The binder covers a surface of an Acinetobacter DUF1398 family protein made of two helical segments and their adjoining loops. The helices present leucines and alanines bordered by polar side chains, while the loops add acidic and nonpolar residues and exposed backbone.

Target sequence: MTTVTSKQISTIQQVFEQSNSGKIHFGEVIHQLVSIDVESYTVDYRRGETTYYFANGSSIRHVFETDGALIAADFDAKLIQEAILAAQSGQVMYPLFKALTFQAGCIGYHVWISGKNVQYFGRLGESHTEKFPA

The starting design is an 89-residue minibinder that meets this surface with two helices.

Starting sequence: GLTDAELLAELEAHLAAVQRQHAELRRIAREHGERVYRLIKEEARDDGLTEEQTKEKFDLYRRIMKALAKAFRWYRRWIKELKEAIAAV

Co-folded model of the target and the binder:
């Protein structure tokens, strides 16, 4: 906690708000998080929290109000892939992307910034891994 | 382990949150549906997309809108279930 700077805290708050209001693309989210040494982050839809992990071993937990949307029982990797394609093409911003992942049975995901991939998880431990675009 | 009062308060908070998210997502979908349609038309013109490339983008748009319609049905069902749970407390 004490090893996290005020700049890191304020940048995370700003990036979170801009992404969740549909104002910035995933690439800009990643660029901003790299600028403050975030190496990965995990989103847990059911707990309503994002945990950002910094390269130096410290972390920040950012809570958000879970919207209470019903996450589908079954994991649908094809719908996740379509949502990713739509987001990459600019058709879908994060709020719509999130709704589609709920419908796809996604309980959360981990963004491996240094590893350049995202893992999406279902209720039974199913997963879908998507590499960052080239 | 919740009391009836605590359970009711939690259910009411959930209902309000789901209603707000449902309304926000409807607003976003309405605003972006027409924008995405125009975006695809502009890309086809400006980037010289083939007819097949343009069709693929509209097919993706259509599949996303269909999935979104399914999500809205889920929101309405969830709101109904929360109201029923509240009434049962």
């Amino acid at each position: 906690m004490t090893t996290v700077t005020s700049k890191q805290i304020s940048t995370i708050q700003q990036v979170f708000e801009q992404s969740n209001s549909g104002k910035i693309h995933f690439g800009e989210v990643i660029h901003q998080l790299v600028s403050i040494d975030v190496e990965s982050y995990t989103v847990d839809y059911r707990r309503g929290e994002t945990t950002y992990y910094f390269a130096n071993g410290s972390s920040i937990r950012h809570v958000f109000e879970t919207d209470g949307a019903l996450i589908a029982a079954d994991f649908d990797a094809k719908l996740i892939q379509e949502a990713i394609l739509a987001a990459q093409s600019g058709q879908v911003m994060y709020p719509l992307f999130k709704a589609l992942t709920f419908q796809a049975g996604c309980i959360g995901y981990h963004v491996w910034i240094s590893g350049k991939n995202v893992q999406y998880f279902g209720r039974l431990g199913e997963s879908h891994t998507e590499k960052f675009p080239a | 382990g919740l009391t009836d009062a605590e359970l009711l308060a939690e259910l009411e908070a959930h209902l309000a949150a789901v209603q707000r998210q449902h309304a926000e997502l409807r607003r976003i979908a309405r605003e972006h549906g027409e924008r995405v349609y125009r975006l695809i038309k502009e890309e086809a013109r400006d980037d010289g997309l083939t007819e097949e490339q343009t069709k693929e983008k509209f097919d993706l748009y259509r599949r996303i809108m269909k999935a979104l319609a399914k999500a809205f049905r889920w929101y309405r069902r969830w709101i109904k279930e929360l109201k029923e749970a509240i009434a049962a407390v």

All structures and outcomes described here are computed, and none rests on a binding measurement. Each mutant is built from and compared with the working design, the best sequence up to that point. Target residues are labelled as such, and all others belong to the binder.

## Mutant 1: L25A/I64A/A67V

Leu25 in helix 1 rests against target Leu96 and Ala99. In helix 2, Ile64 contacts target Glu82, Ala86 and Leu100, and Ala67 forms a backbone hydrogen bond with target Gln103. The mutant underperforms by a wide margin in silico and cannot be placed reliably on the target. Shortening two nonpolar side chains probably hollows out the interface, although no single substitution can be blamed.

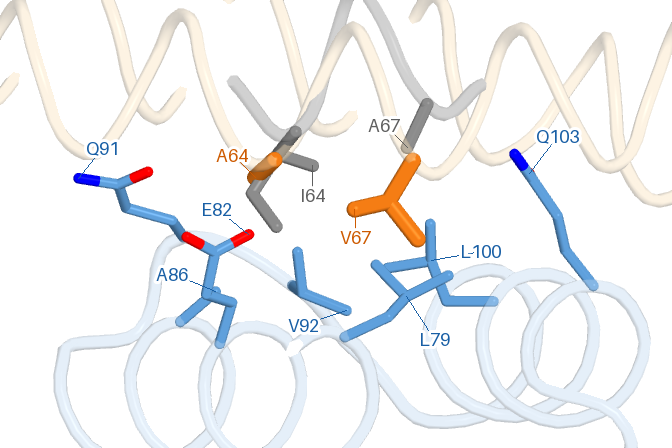
I64A and A67V are laid onto the starting pose, with old side chains in gray, new ones in orange and target residues, including Glu82, Ala86, Leu100 and Gln103, in blue. Throughout, dashed lines are the polar contacts of just the one model drawn; the text follows the consensus of the predictions, so the two can differ.

## Mutant 2: L60Y

Leu60 in helix 2 sits against target Leu85, Ala86 and Gln91. With tyrosine here, the design underperforms severely. No dependable binding arrangement is predicted, which suggests that a large ring with a polar tip fits this mostly nonpolar patch poorly.

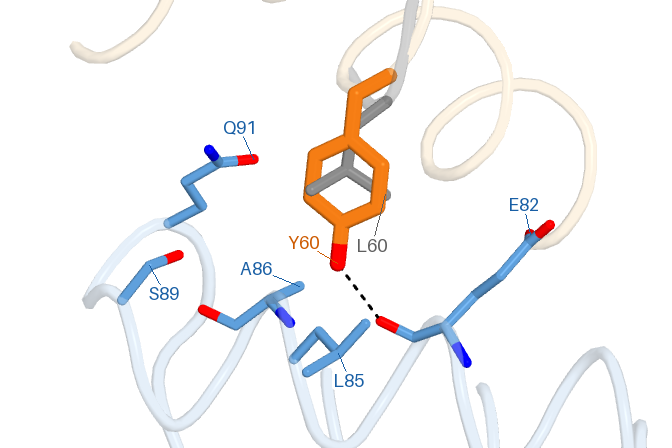
L60Y is shown with target Leu85, Ala86, Ser89 and Gln91.

## Mutant 3: A5E/D46E/L68A

Ala5 and Asp46 in helix 1 have no consistent contact with the target, whereas Leu68 in helix 2 lies against target Leu96. This combination underperforms, and its placement is uncertain. Loss of the leucine is the likeliest cause, since it is the only interface residue changed.

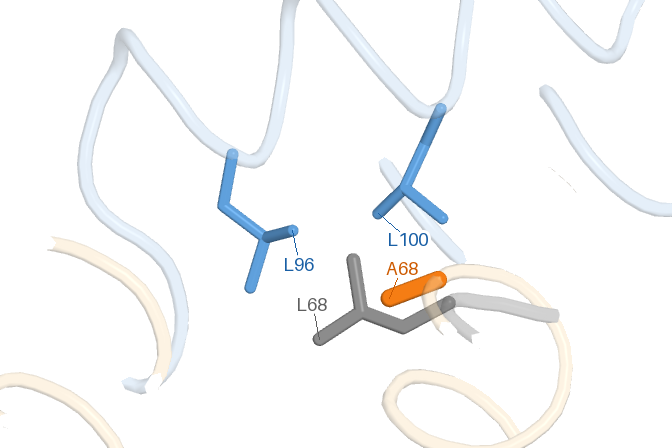
L68A appears beside target Leu96 and Leu100.

## Mutant 4: L25M/K70F/Y75L

Leu25 contacts target Leu96 and Ala99. In helix 2, Lys70 lies along target Gln103, and Tyr75 has no stable partner. The mutant underperforms the working design. Met25 retains only target Ala99, while Phe70 and Leu75 graze target Gln103 and Leu70, respectively. Looser packing may outweigh a new contact between Val18 and target Leu70.

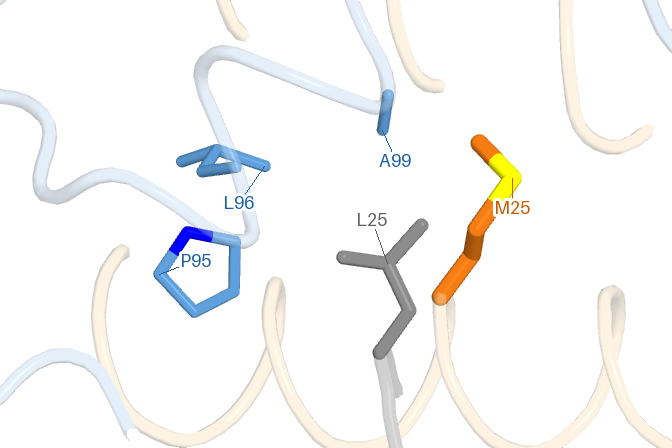
L25M is drawn with target Pro95, Leu96 and Ala99.

## Mutant 5: K57R

Lys57 in helix 2 makes a backbone hydrogen bond with target Gln91. Arginine performs about equally in silico and is not adopted. The bond persists, and Val18 gains contact with target Leu70. Exchanging one long, positive side chain for another plausibly matters little to an interaction involving backbone.

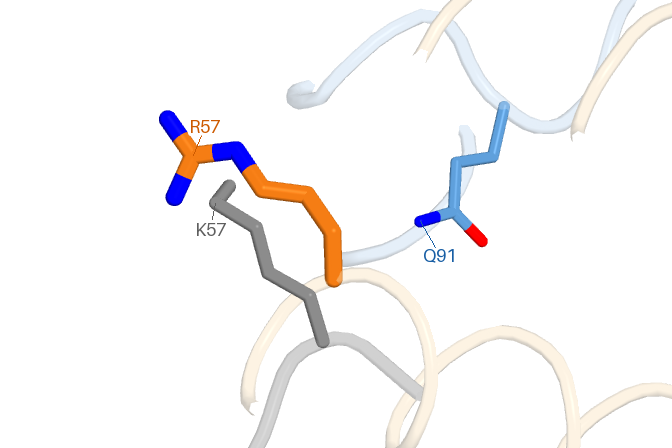
K57R is shown next to target Gln91.

## Mutant 6: K70Q

Here Lys70, which lies along target Gln103, is replaced alone. The result is level with the working design, so lysine stays. Gln70 only brushes target Gln103, suggesting that neither this contact nor the positive charge contributes much.

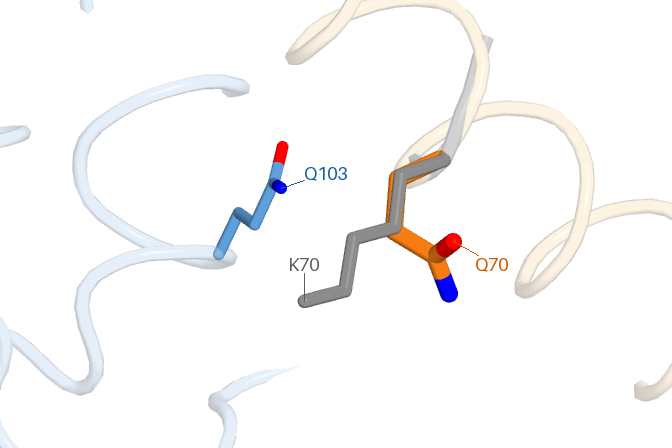
K70Q appears with target Gln103.

## Mutant 7: H32E

His32 in helix 1 makes marginal contact with target Met93. The mutant strongly outperforms the starting sequence in silico and becomes the working design. Glu32 only skims target Leu96. Elsewhere, Trp78 gains a hydrogen bond to target Asp67, and Ala67 loses its bond with target Gln103. These contacts do not readily explain so large a gain. One possibility is that a carboxylate suits the start of the nearby target helix, where backbone amides often lack partners.

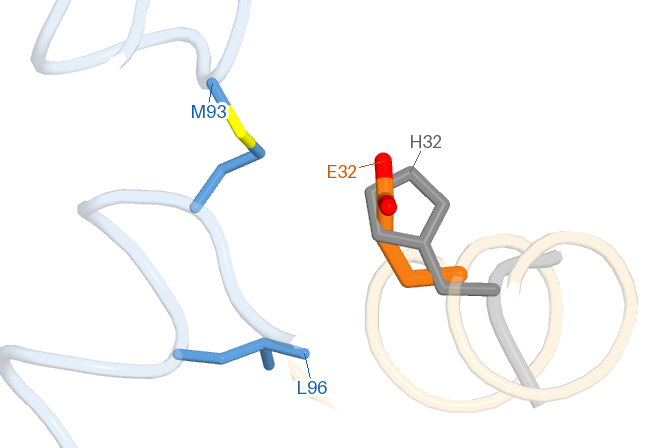
H32E is drawn beside target Met93 and Leu96.

## Mutant 8: A67S

In the new working design, Ala67 lightly touches target Leu79, Leu100 and Gln103. Serine underperforms by a large margin. It keeps those light contacts and adds one with target Glu82, but Ile64 loses its packing against target Leu100, and His14 and Trp78 lose their hydrogen bonds to target Asp67. An unpaired hydroxyl among leucines may be costly enough to unsettle the wider interface.

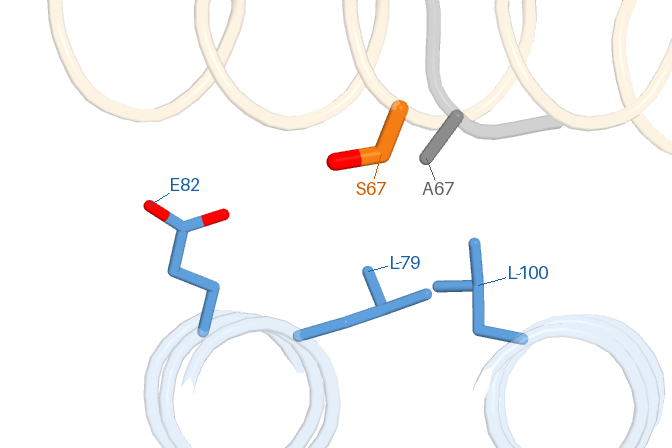
A67S is shown among target Leu79, Glu82 and Leu100.

## Mutant 9: H14R

His14 in helix 1 lies against target Asp67 and hydrogen bonds to it. The arginine mutant underperforms. Despite its complementary charge, Arg14 scarcely reaches target Asp67 and Ala69, and the bond from Trp78 to that aspartate also disappears. In this pose, geometry seems to matter more than charge.

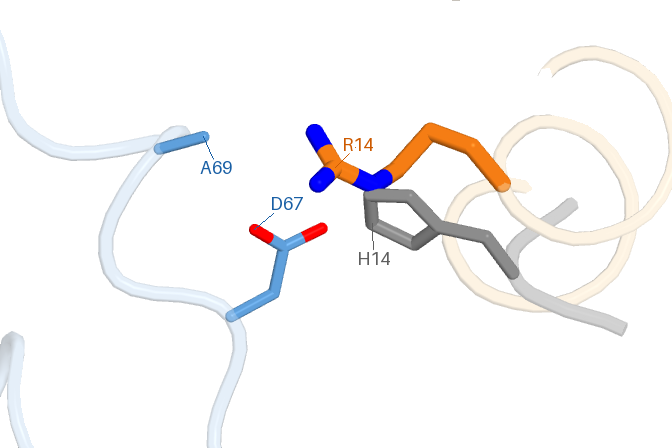
H14R appears near target Asp67 and Ala69.

## Mutant 10: L68A/K70A/W74A

Along helix 2, Leu68 now contacts target Leu96 and Leu100, and Lys70 meets target Gln103. Trp74 covers target Leu70 and hydrogen bonds to the backbone of target Ala69. The triple alanine mutant underperforms heavily. Only faint contacts survive at these sites, Ile28 separates from target Leu96, and Lys57 and Trp78 lose their hydrogen bonds. Reduced nonpolar burial is the probable cause, but the share of each substitution is unresolved.

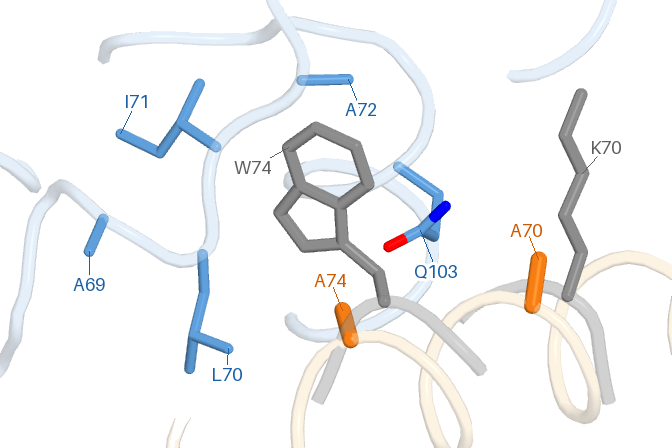
W74A and K70A are drawn with target Ala69, Leu70 and Gln103.

## Mutant 11: A67Q

Glutamine replaces Ala67, which lies just within reach of target Leu79, Leu100 and Gln103. It underperforms, though less than serine does. Gln67 fits against both leucines and bonds to the backbone of target Leu79, while Val18 and Gln21 engage target Leu70. However, Arg63 loses its salt bridge to target Glu82, Ile64 its contact with target Leu100, and His14 its bond to target Asp67. The longer polar side chain apparently gains contacts at the expense of existing ones.

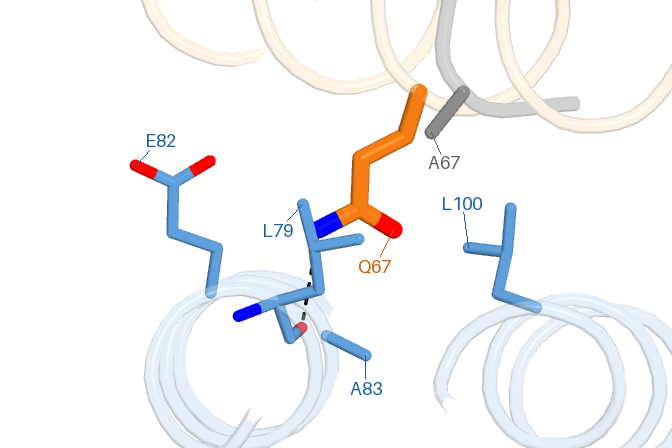
A67Q is shown with target Leu79, Glu82, Ala83 and Leu100.

## Mutant 12: Y61Q/K70H/W74Y

Tyr61 in helix 2 has a backbone hydrogen bond with target Gln91, Lys70 contacts target Gln103, and Trp74 engages target Ala69 and Leu70. Together the substitutions underperform in silico. Gln61 and His70 keep the same partners, but Tyr74 makes only glancing contacts, and Leu60 parts from target Gln91. New interactions of Ala29 with target Leu96 and Arg35 with target Gly90 seem not to compensate, though the responsible substitution remains unclear.

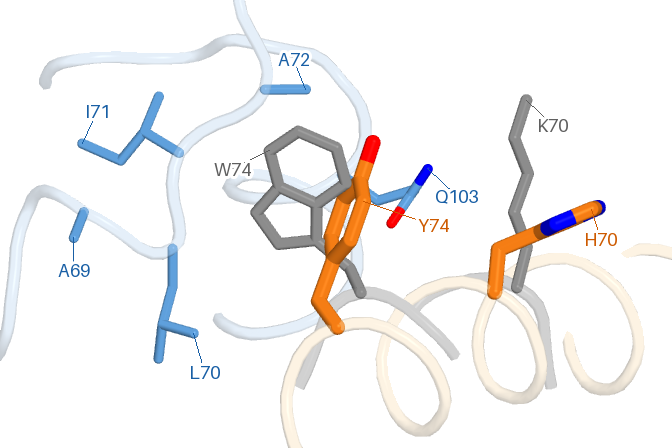
W74Y and K70H appear alongside target Ala69, Leu70 and Gln103.

## Mutant 13: Q21N/L60Y/L68I

Gln21 in helix 1 grazes target Glu65 and Leu70. Leu60 rests on target Leu85, Ala86 and Gln91, and Leu68 on target Leu96 and Leu100. The mutant greatly underperforms and has no reliable modelled pose. L60Y, already damaging alone, could account for this, so little can be inferred about the other substitutions.

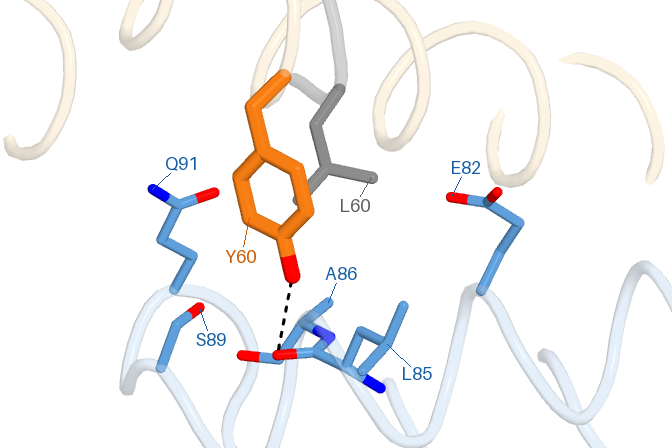
L60Y is drawn against target Glu82, Leu85, Ala86 and Gln91.

## Mutant 14: L68F

This substitution changes only Leu68, the partner of target Leu96 and Leu100. Phenylalanine underperforms sharply, leaving the binder without a well-defined position. Both side chains are hydrophobic, so the likely problem is the size and rigidity of the ring.

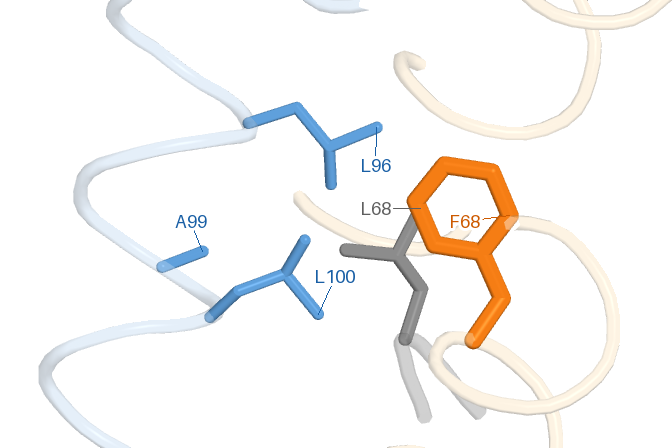
L68F is shown with target Leu96, Ala99 and Leu100.

## Mutant 15: L68V

Valine puts a shorter, beta-branched side chain where Leu68 meets the same target leucines. It too underperforms by a wide margin. Val68 hardly reaches target Leu100, Tyr75 loses contact with target Leu70, and His14 and Trp78 no longer bond to target Asp67. With both larger and smaller replacements disfavored, the site appears to need leucine's particular reach and shape.

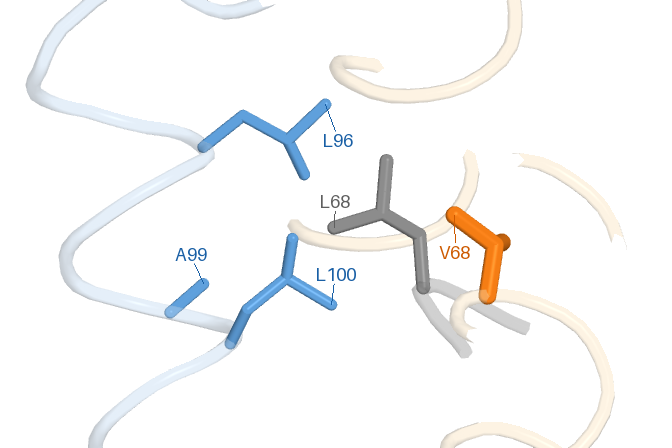
L68V appears beside target Leu96, Ala99 and Leu100.

## Mutant 16: V36M/A69R/W74A

Val36 in helix 1 contacts target Gln91, and the binder's Ala69 in helix 2 has no regular partner. Trp74 bonds to the backbone of target Ala69 and covers target Leu70. This mutant outperforms the working design in silico, and all three substitutions are carried forward with H32E.

Met36 reaches both target Gln91 and Val92, Arg69 makes no lasting contact, and Ala74 merely brushes target Leu70. The binder shifts, bringing Ala17 against target Asp67 and Val18 against target Gly68, while Gln21 bonds to the backbone of target Asp67. His14 and Lys57 give up their hydrogen bonds, and Leu60 leaves target Gln91. Methionine's reach and the room freed at position 74 may favor this new seating, but no substitution can be credited alone.

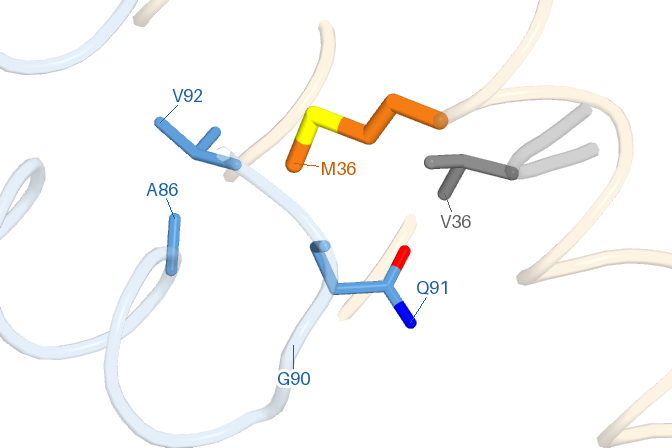
V36M is drawn with target Gly90, Gln91 and Val92.

## Mutant 17: L60K/R63N/Y75Q

In the shifted pose, Leu60 contacts target Glu82, Leu85 and Ala86, and Arg63 forms a salt bridge with that glutamate. Tyr75 lies on target Leu70 and bonds to its backbone. The mutant underperforms markedly. Lys60 finds no stable partner, Asn63 and Gln75 keep only traces of the old contacts, and Ala17, Val18 and Gln21 lose their recent gains. Ala71 adds a backbone hydrogen bond with target Gln103, probably too little to offset the lost packing and charge pairing.

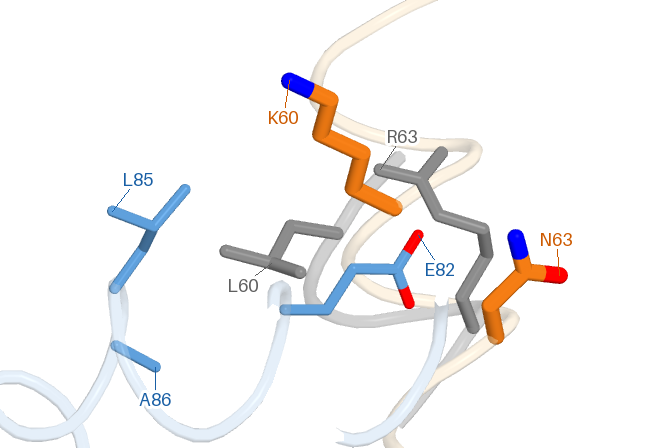
L60K and R63N are shown near target Glu82, Leu85 and Ala86.

## Mutant 18: L68A

Leu68, still seated against target Leu96 and Leu100, is now shortened to alanine with no accompanying substitution. The design underperforms severely. Ala68 only skims the leucines, and the loop contacts gained by Ala17, Val18 and Gln21 disappear. Leu25 settles onto target Leu96 and Ala99, and Ile64 onto target Glu82, but this repacking apparently cannot replace the missing side chain.

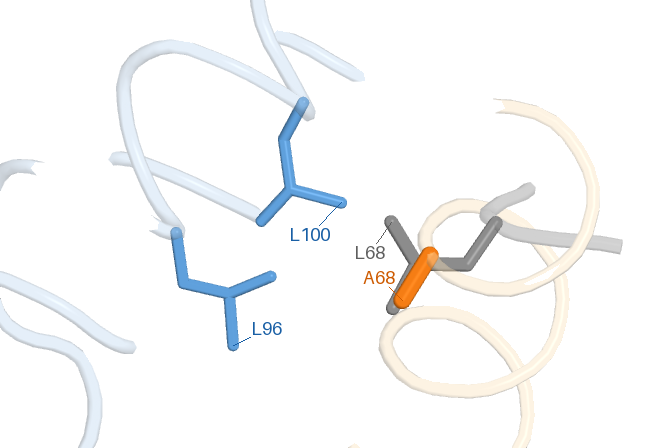
L68A is drawn next to target Leu96 and Leu100.

## The final design

The best design overall is mutant 16, which carries H32E/V36M/A69R/W74A. It far outperforms the starting design in silico, and its interface is predicted with confidence.

Final sequence: GLTDAELLAELEAHLAAVQRQHAELRRIAREEGERMYRLIKEEARDDGLTEEQTKEKFDLYRRIMKALRKAFRAYRRWIKELKEAIAAV

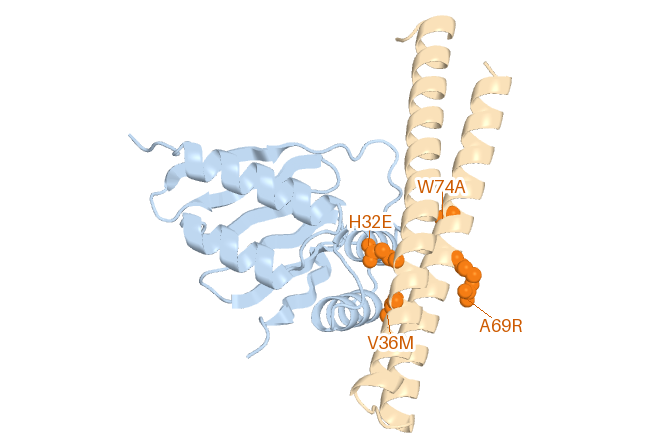
The final complex shows the target in pale blue and the binder in pale orange, with side chains that differ from the start as orange spheres.

## What the target favors

The predictions favor a closely fitted aliphatic core on helix 2. The clearest preference is for Leu68 against target Leu96 and Leu100, followed by Leu60 against target Leu85 and Ala86, and small, nonpolar Ala67 beside target Leu79. Ile64, together with Ile28 on helix 1, extends this core. At its borders, Arg63 pairs with target Glu82, and aromatic Tyr75 and Trp78 cover target Leu70, although none of these supporting residues is tested alone.

On helix 1, glutamate is strongly favored over histidine at position 32, and in the final model it hydrogen bonds to the backbone of target Met93 and Leu96. Arg35 and Gln21 also bond to target backbone, while Met36, favored as part of a combination, reaches target Gln91 and Val92.

The predictions argue against alanine, valine or phenylalanine at position 68, tyrosine and probably lysine at 60, serine or glutamine at 67, and arginine at 14. Positions 57 and 70 accept similar polar residues, and Trp74 can give way to alanine when accompanied by V36M/A69R.